# A helical minibinder against an Xre/MbcA/ParS-like antitoxin domain

The surface this binder covered was a patch of phenylalanines and histidines, bordered by aspartates and prolines. It belongs to an antitoxin Xre/MbcA/ParS-like toxin-binding domain-containing protein. Nothing here was measured; every structure and every effect on binding was predicted.

Target sequence: MASLAANAQEEVDAVNPTSTRPPVESQAFPPTFHLVHTHPDGLSQLELLSLVQTGFFFSDVKCMVESSSLFKARNLVGRITGRSTRSIHRLSHPAQAHRLDAQQSAVAFQYAKGLELASKVFGSQMLAEQWLCRPCGRLLGFVPFEMLDTSLGFSVVADYLERIRLGVYQ

Starting binder, 66 residues: SEEARLRAEVAARIRELSEAIAKYLERQGMSREQMIVEIRKFIRRRFGADENVERVLEESLERLFN

Folding the sequences together gives this model.
């Protein structure tokens, strides 16, 4: 496998080959905002740990998933929680202040952050979702979306995306 | 009872989220009028648009923007 750094520009070009700048969705909130309700740059790692240990509200996780065509199509709330659509609907009602547990919350954040990072790299959430769904040769043919449900898989995807974003071509 | 507790919980969540959205959009440089539009859209999408939600939302906007 070629160096991930050496292929960073090629990966971006493959996602957006025409160099056409995709429309900026100025009114869209970052996926993680739905979970943590603060600017991504304004949240320390210890603050995030505290929120994850407390657990995200089901309604906030559902809102985050609803903001993504990919996450909706993959029934992500059901995958994270193991619950039926009916159960999720009931637990998401504002009056039912139910929370995910810490492990489920960490996974929810991994998906949200993965989409957010990919969106920055590829220029739009739509392009990010397209990349997440296809095998990535630079990740040994794994599908990045399928890597986000473990802490290790998330770290690999996040490191890869960050290297592309920073333009690590050295 | 239970109905009053539910209304209070929804009201608290609307107020907290409205403030968070305002802070986020202000950091992005959005005008006050645009922030109000976006907060209304977000809250209505999340909580619906019944009379209680609308009342608390408008009270929150008045508090945040005078």
């Amino acid at each position: 496998m070629a160096s991930l750094a050496a292929n960073a520009q090629e990966e971006v070009d493959a996602v957006n080959p025409t160099s056409t700048r995709p429309p900026v969705e100025s009114q869209a909130f970052p996926p993680t905002f739905h979970l943590v309700h603060t600017h991504p740059d304004g949240l320390s790692q210890l603050e995030l740990l505290s929120l994850v240990q407390t657990g995200f509200f089901f309604s906030d996780v559902k809102c985050m998933v609803e903001s993504s065509s990919l996450f909706k199509a993959r029934n992500l709330v059901g995958r994270i929680t193991g619950r039926s659509t009916r159960s999720i609907h009931r637990l998401s009602h504002p009056a039912q202040a139910h929370r995910l547990d810490a492990q489920q919350s960490a996974v929810a954040f991994q998906y949200a952050k993965g989409l957010e990072l990919a969106s920055k790299v590829f220029g739009s959430q739509m392009l990010a979702e397209q990349w997440l769904c296809r095998p990535c040769g630079r990740l040994l043919g794994f599908v990045p979306f399928e890597m986000l449900d473990t802490s290790l898989g998330f770290s690999v995807v996040a490191d890869y995306l960050e290297r592309i974003r920073l333009g690590v071509y050295q | 009872s239970e109905e009053a507790r539910l209304r209070a919980e929804v009201a608290a969540r609307i107020r907290e989220l409205s403030e968070a959205i305002a802070k986020y959009l202000e950091r992005q440089g959005m005008s006050r009028e645009q922030m109000i539009v976006e907060i209304r859209k977000f809250i209505r999408r999340r909580f619906g648009a019944d009379e209680n939600v609308e009342r608390v939302l408008e009270e929150s906007l008045e508090r945040l923007f005078n």

The binder's first helix laid Ile21, Tyr24 and Leu25 over the target's Phe29 and Phe33 region, with Leu17 and Ala20 against target His37. Its second helix brought Phe42 onto target Phe29 and His34. Binder Arg13 and Arg46 formed salt bridges with target Asp60, as binder Arg27 did with target Asp41. Each mutant was made from, and compared with, the best design so far, called the template.

## 1. Position 46

With asparagine in place of binder Arg46, the complex was predicted to form about as readily as before. The shorter side chain still lay against target Cys63 but gave up the salt bridge to Asp60, which suggested that this bridge was dispensable in the starting design. The template stayed as it was.

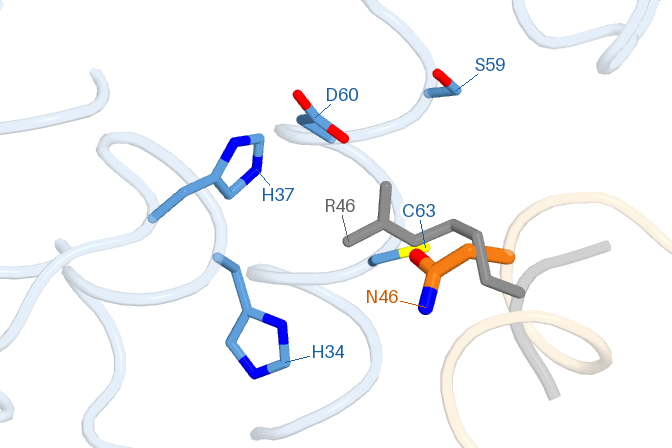
Asparagine (orange) in place of binder Arg46 (gray), with target His34, His37, Ser59, Asp60 and Cys63 in blue. These views use one predicted model apiece and draw its polar contacts as dashes; the text follows the consensus of the predictions, so the two can differ.

## 2. Positions 27 and 46

The model suggested that phenylalanine in place of binder Arg27, with tryptophan in place of Arg46, severely hindered recognition of the target. The arginines had paired with target Asp41 and Asp60, which neutral aromatic rings cannot do. The mutant could not be placed reliably, so its contacts were unknown, and neither replacement could be blamed alone.

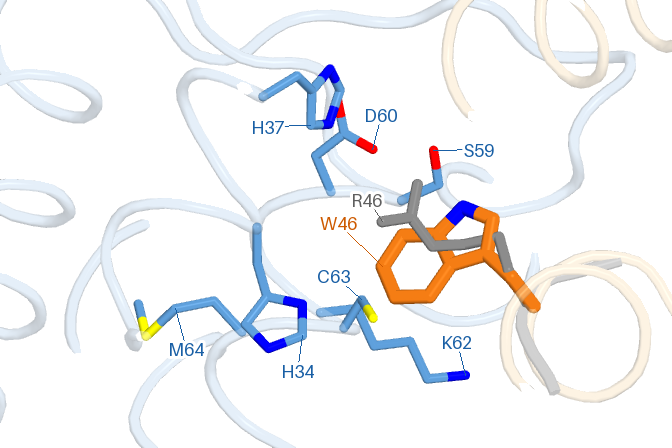
Tryptophan in place of binder Arg46, overlaid on the template's pose, near target His34, Ser59, Asp60 and Cys63.

## 3. Position 5

With glutamine in place of binder Arg5, the computed affinity hardly moved. Neither side chain, early in the first helix, made a lasting contact with the target, so there was probably little to gain or lose. Arginine stayed.

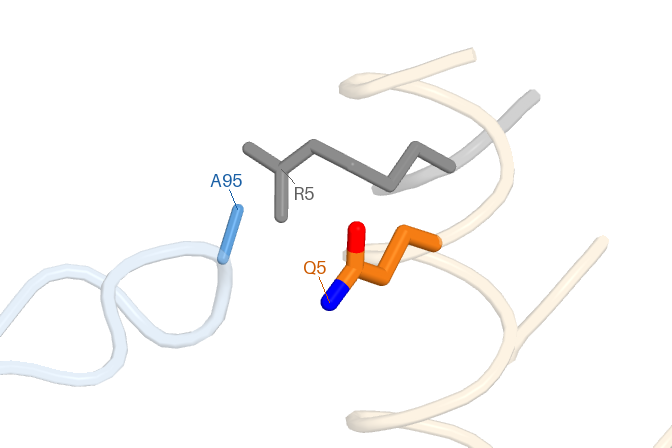
Glutamine in place of binder Arg5, with target Ala95.

## 4. Position 17

With lysine introduced in place of binder Leu17, the predicted affinity fell. Leucine had rested against target His37. Lysine kept that contact, hydrogen-bonded to the same histidine and reached target Asp60 for a salt bridge. The contacts alone did not explain the loss, though partly burying a charge may have cost more than the new bonds repaid.

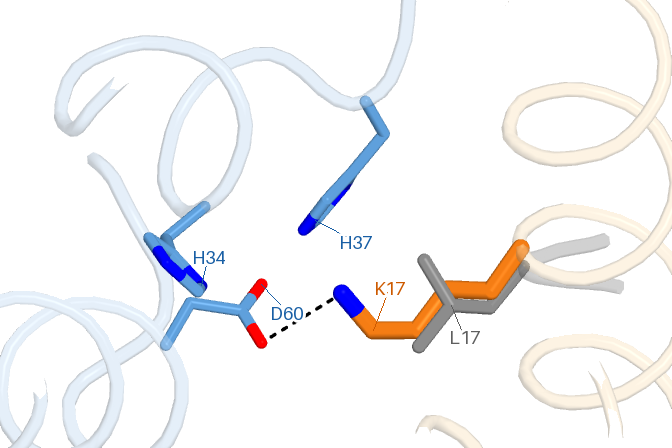
Lysine in place of binder Leu17, with target His34, His37 and Asp60.

## 5. Positions 24 and 42

What leucine in place of both binder Tyr24 and Phe42 did to modelled binding was reduce it. Leu24 still met the tyrosine's partners, target Phe29, Pro30, Phe33 and His39. Leu42 kept target Phe29 but lost His34, and binder Glu38 left target Gln27. Broad rings may cover this aromatic surface better than leucines, but the two effects were not separated.

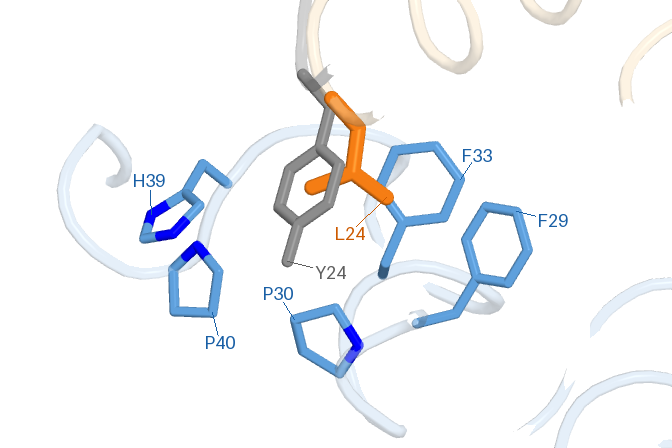
Leucine in place of binder Tyr24, with target Phe29, Pro30, Phe33 and His39.

## 6. Position 42

When the binder took isoleucine in place of Phe42, the complex was expected to form about as readily. Isoleucine held target Phe29 but not His34, while binder Glu38 and Arg46 lost touch with target Gln27 and Cys63, respectively. A ring thus seemed optional here, hinting that the previous mutant had suffered more from losing Tyr24. Phenylalanine was retained.

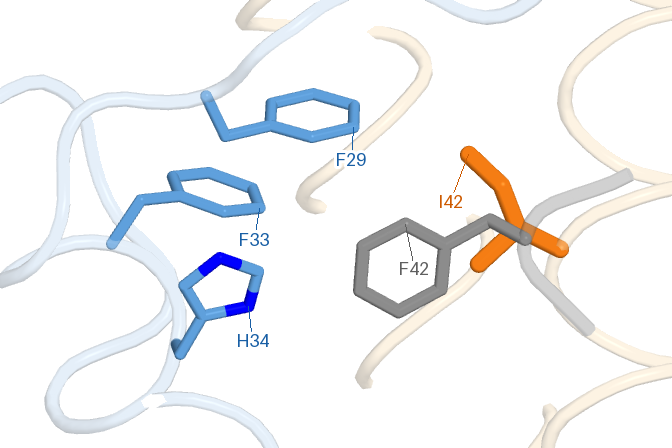
Isoleucine in place of binder Phe42, with target Phe29, Phe33 and His34.

## 7. Position 28

The model indicated that glutamate in place of binder Gln28 enhanced recognition. On the first helix, glutamine had only grazed target His39, whereas glutamate settled against it and formed a hydrogen bond. The two are nearly the same size, so the gain plausibly came from the carboxylate being the stronger acceptor for a histidine NH. This mutant became the template.

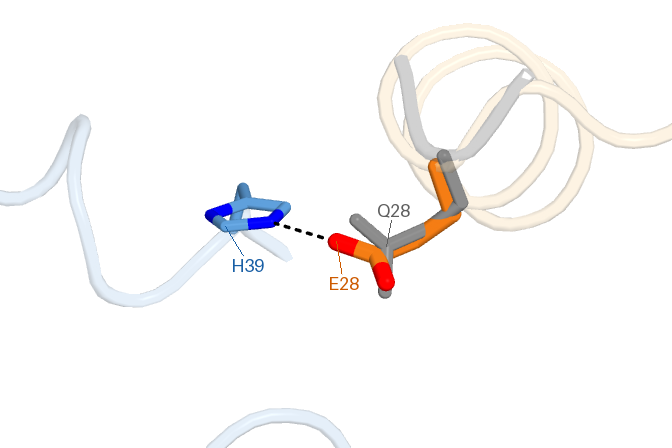
Glutamate in place of binder Gln28, with target His39.

## 8. Position 20

With tyrosine in place of binder Ala20, the computed affinity moved sharply downward. Alanine's methyl group had sat directly against target His37, and the mutant had no dependable bound arrangement. Most likely the first helix ran too close to the target here to admit a large ring.

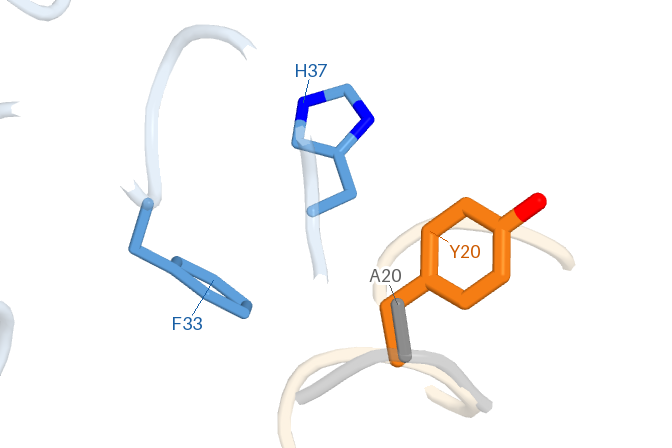
Tyrosine in place of binder Ala20, with target Phe33 and His37.

## 9. Position 46

With lysine introduced in place of binder Arg46, the predicted affinity held steady. In this template, arginine lay against target Ser59, hydrogen-bonded to it and paired with Asp60. Lysine, also positive, preserved the salt bridge and traded target Ser59 for Cys63, apparently an even exchange. It was not carried forward.

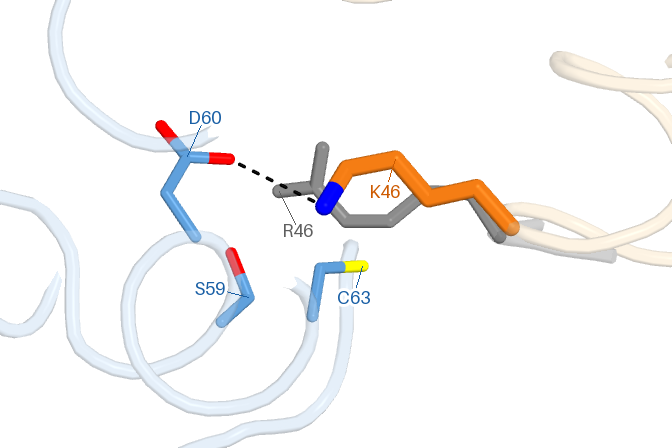
Lysine in place of binder Arg46, with target Ser59, Asp60 and Cys63.

## 10. Position 46

Relative to the template, alanine in place of binder Arg46 did essentially nothing to modelled binding. The bonds to target Ser59 and Asp60 vanished, leaving only a brush with Cys63 and Pro94. Meanwhile binder Arg27 gained a salt bridge to target Asp41, and binder Phe42 reached target Phe33, which may have compensated. The template kept its arginine.

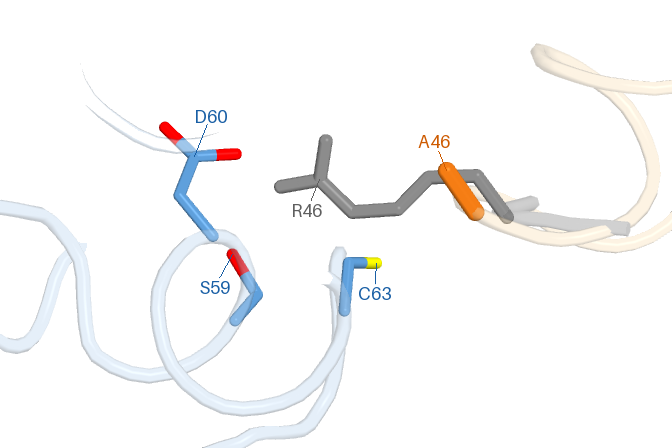
Alanine in place of binder Arg46, with target Ser59, Asp60 and Cys63.

## 11. Position 41

Given glutamine in place of binder Lys41, the complex was predicted to form about as easily as the template's. This second-helix lysine had merely skimmed target Ser26, and glutamine found no regular partner, so the position looked peripheral. The replacement was not kept.

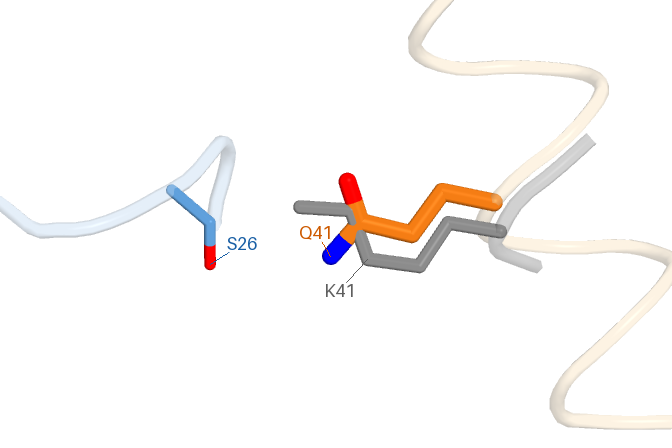
Glutamine in place of binder Lys41, with target Ser26.

## 12. Position 28

In the model, tryptophan in place of binder Glu28 greatly hindered recognition. The indole lay against target Pro22, abandoning glutamate's packing and hydrogen bond with His39. Binder Arg27 picked up a hydrogen bond to that histidine, but this apparently could not offset the lost carboxylate or the added bulk.

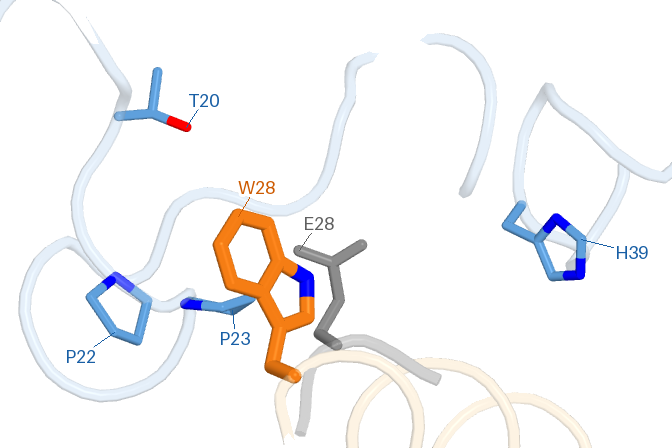
Tryptophan in place of binder Glu28, with target Thr20, Pro22, Pro23 and His39.

## 13. Position 46

With asparagine in place of binder Arg46, now alongside Glu28, the computed affinity moved downward. Asparagine touched target Cys63 and lost Ser59 and Asp60, while binder Arg27 gained its bridge to target Asp41. Alanine had shed the same bonds without penalty, and asparagine had been neutral in the starting design, so the contacts left this result unexplained.

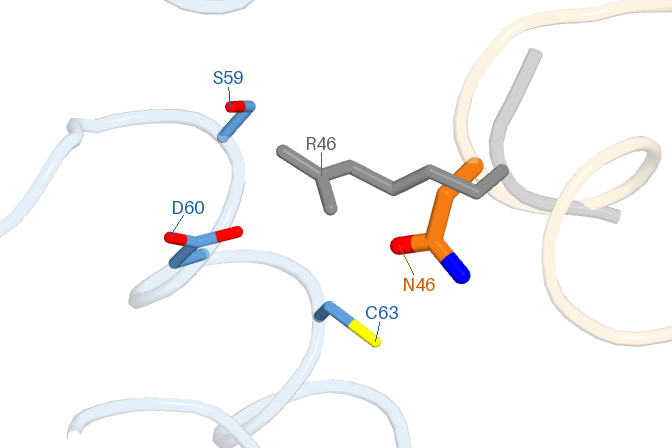
Asparagine in place of binder Arg46, with target Ser59, Asp60 and Cys63.

## 14. Position 21

With alanine introduced in place of binder Ile21, the predicted affinity rose. The methyl group still met target Phe29 and Phe33, as isoleucine had. Binder Phe42 now also reached target Phe33, and binder Glu38 shifted from target Gln27 to Ala28. The smaller residue may have let both helices seat more closely, and alanine also favors a helix more than β-branched isoleucine does. This became the template.

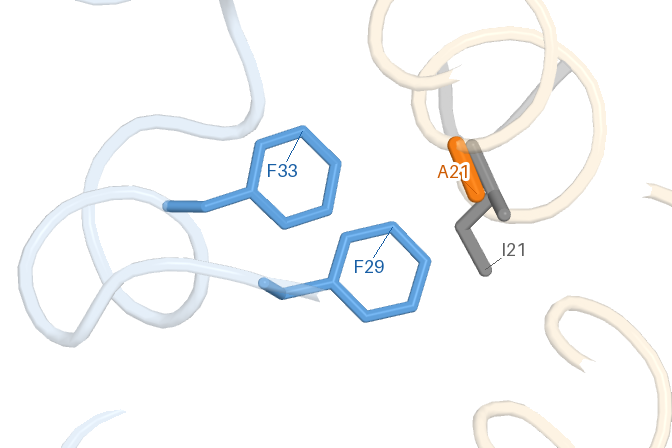
Alanine in place of binder Ile21, with target Phe29 and Phe33.

## 15. Positions 21 and 46

Arginine in place of binder Ala21, with asparagine in place of Arg46, reduced modelled binding drastically. Arg21 kept target Phe29 and Phe33 and hydrogen-bonded to His37, but binder Phe42 lost target Phe33. Asn46 gave up target Ser59 and Asp60, scarcely reaching Cys63 and Pro94. Binder Arg45 bonded to the backbone of target Glu66 but approached the like charge of target Lys72. A long, charged residue probably suited the aromatic patch poorly, though the asparagine may have contributed.

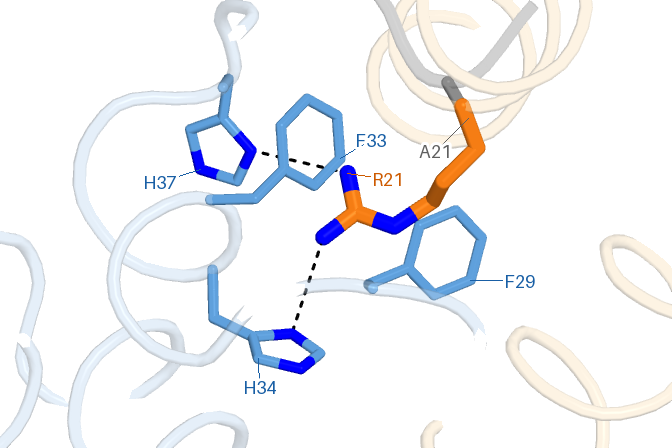
Arginine in place of binder Ala21, with target Phe29, Phe33, His34 and His37.

## 16. Positions 17 and 28

When the binder took asparagine in place of Leu17 and glutamine in place of Glu28, the complex was expected to form less readily. Asn17 hydrogen-bonded to target His37 and Gln28 to target His39, but both lost their predecessors' packing. Binder Arg46 added a hydrogen bond to target His34. Polar bonds seemed a poor substitute for close packing, although each replacement's share was unknown.

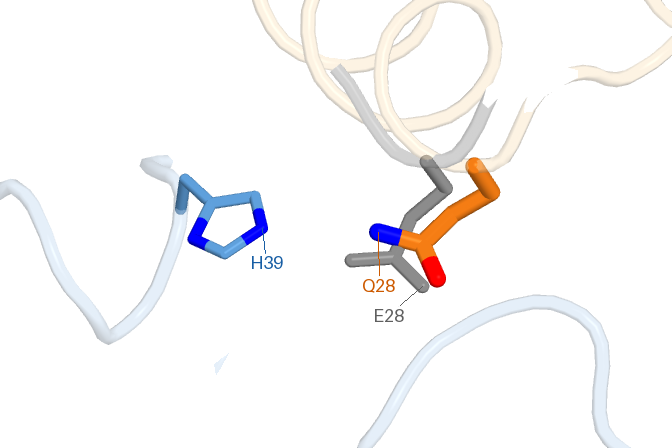
Glutamine in place of binder Glu28, with target His39.

## 17. Positions 20 and 45

The model suggested that serine in place of binder Ala20, with asparagine in place of Arg45, enhanced recognition. Serine kept alanine's contact with target His37 but not with Phe33. Asn45 lightly touched target Cys63, where arginine had lacked a consistent partner. Binder Leu25 gained target Ala28 and binder Arg27 paired with target Asp41, while binder Phe47 left target Pro94. A small reseating may have helped, but neither replacement could be credited alone. Both were kept.

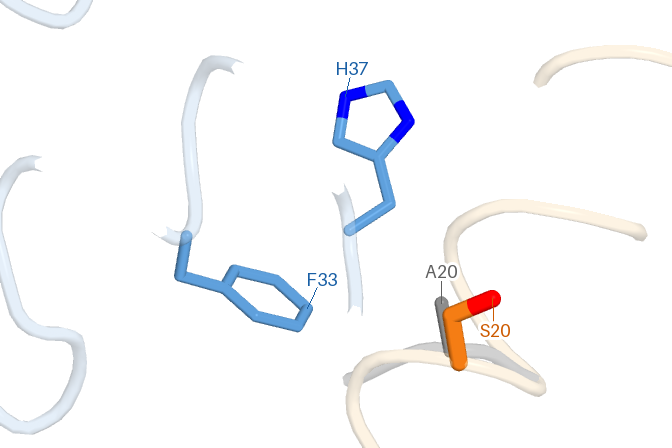
Serine in place of binder Ala20, with target Phe33 and His37.

## What this target wants from a binder

That last mutant was the best overall, predicted to bind far better than the start. It carried Ser20, Ala21, Glu28 and Asn45.

Final binder: SEEARLRAEVAARIRELSESAAKYLEREGMSREQMIVEIRKFIRNRFGADENVERVLEESLERLFN

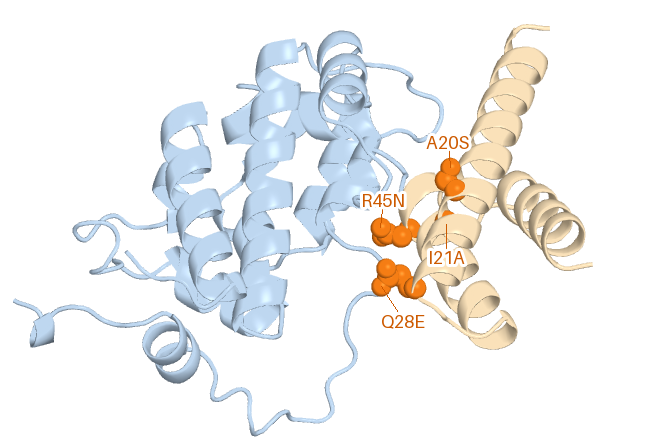
The final complex, with the target pale blue, the binder pale orange and the side chains that differ from the start as orange spheres.

The predictions favored a binder that covered target Phe29 and Phe33 with a small residue at position 21 and larger hydrophobic ones around it: Tyr24, Leu25 and Phe42, with isoleucine tolerated at 42. Against target His37, they favored leucine at binder position 17 and a small side chain at 20. Target His39 was best served by glutamate at binder position 28.

Around this core, binder Arg13 lay against target Phe57, and binder Arg27 and Arg46 paired with target Asp41 and Asp60, respectively. Of these arginines, only Arg46 was varied alone; it could give way to lysine or alanine, while asparagine's effect depended on the template. Binder positions 5 and 41 were indifferent to glutamine.

The predictions disfavored bulky rings at binder positions 20 and 28, lysine at 17 and, on the evidence of a double mutant, arginine at 21. Extra hydrogen bonds or salt bridges were no guarantee of better predicted binding; side chains sized to fit the target's aromatic rings appeared to matter more.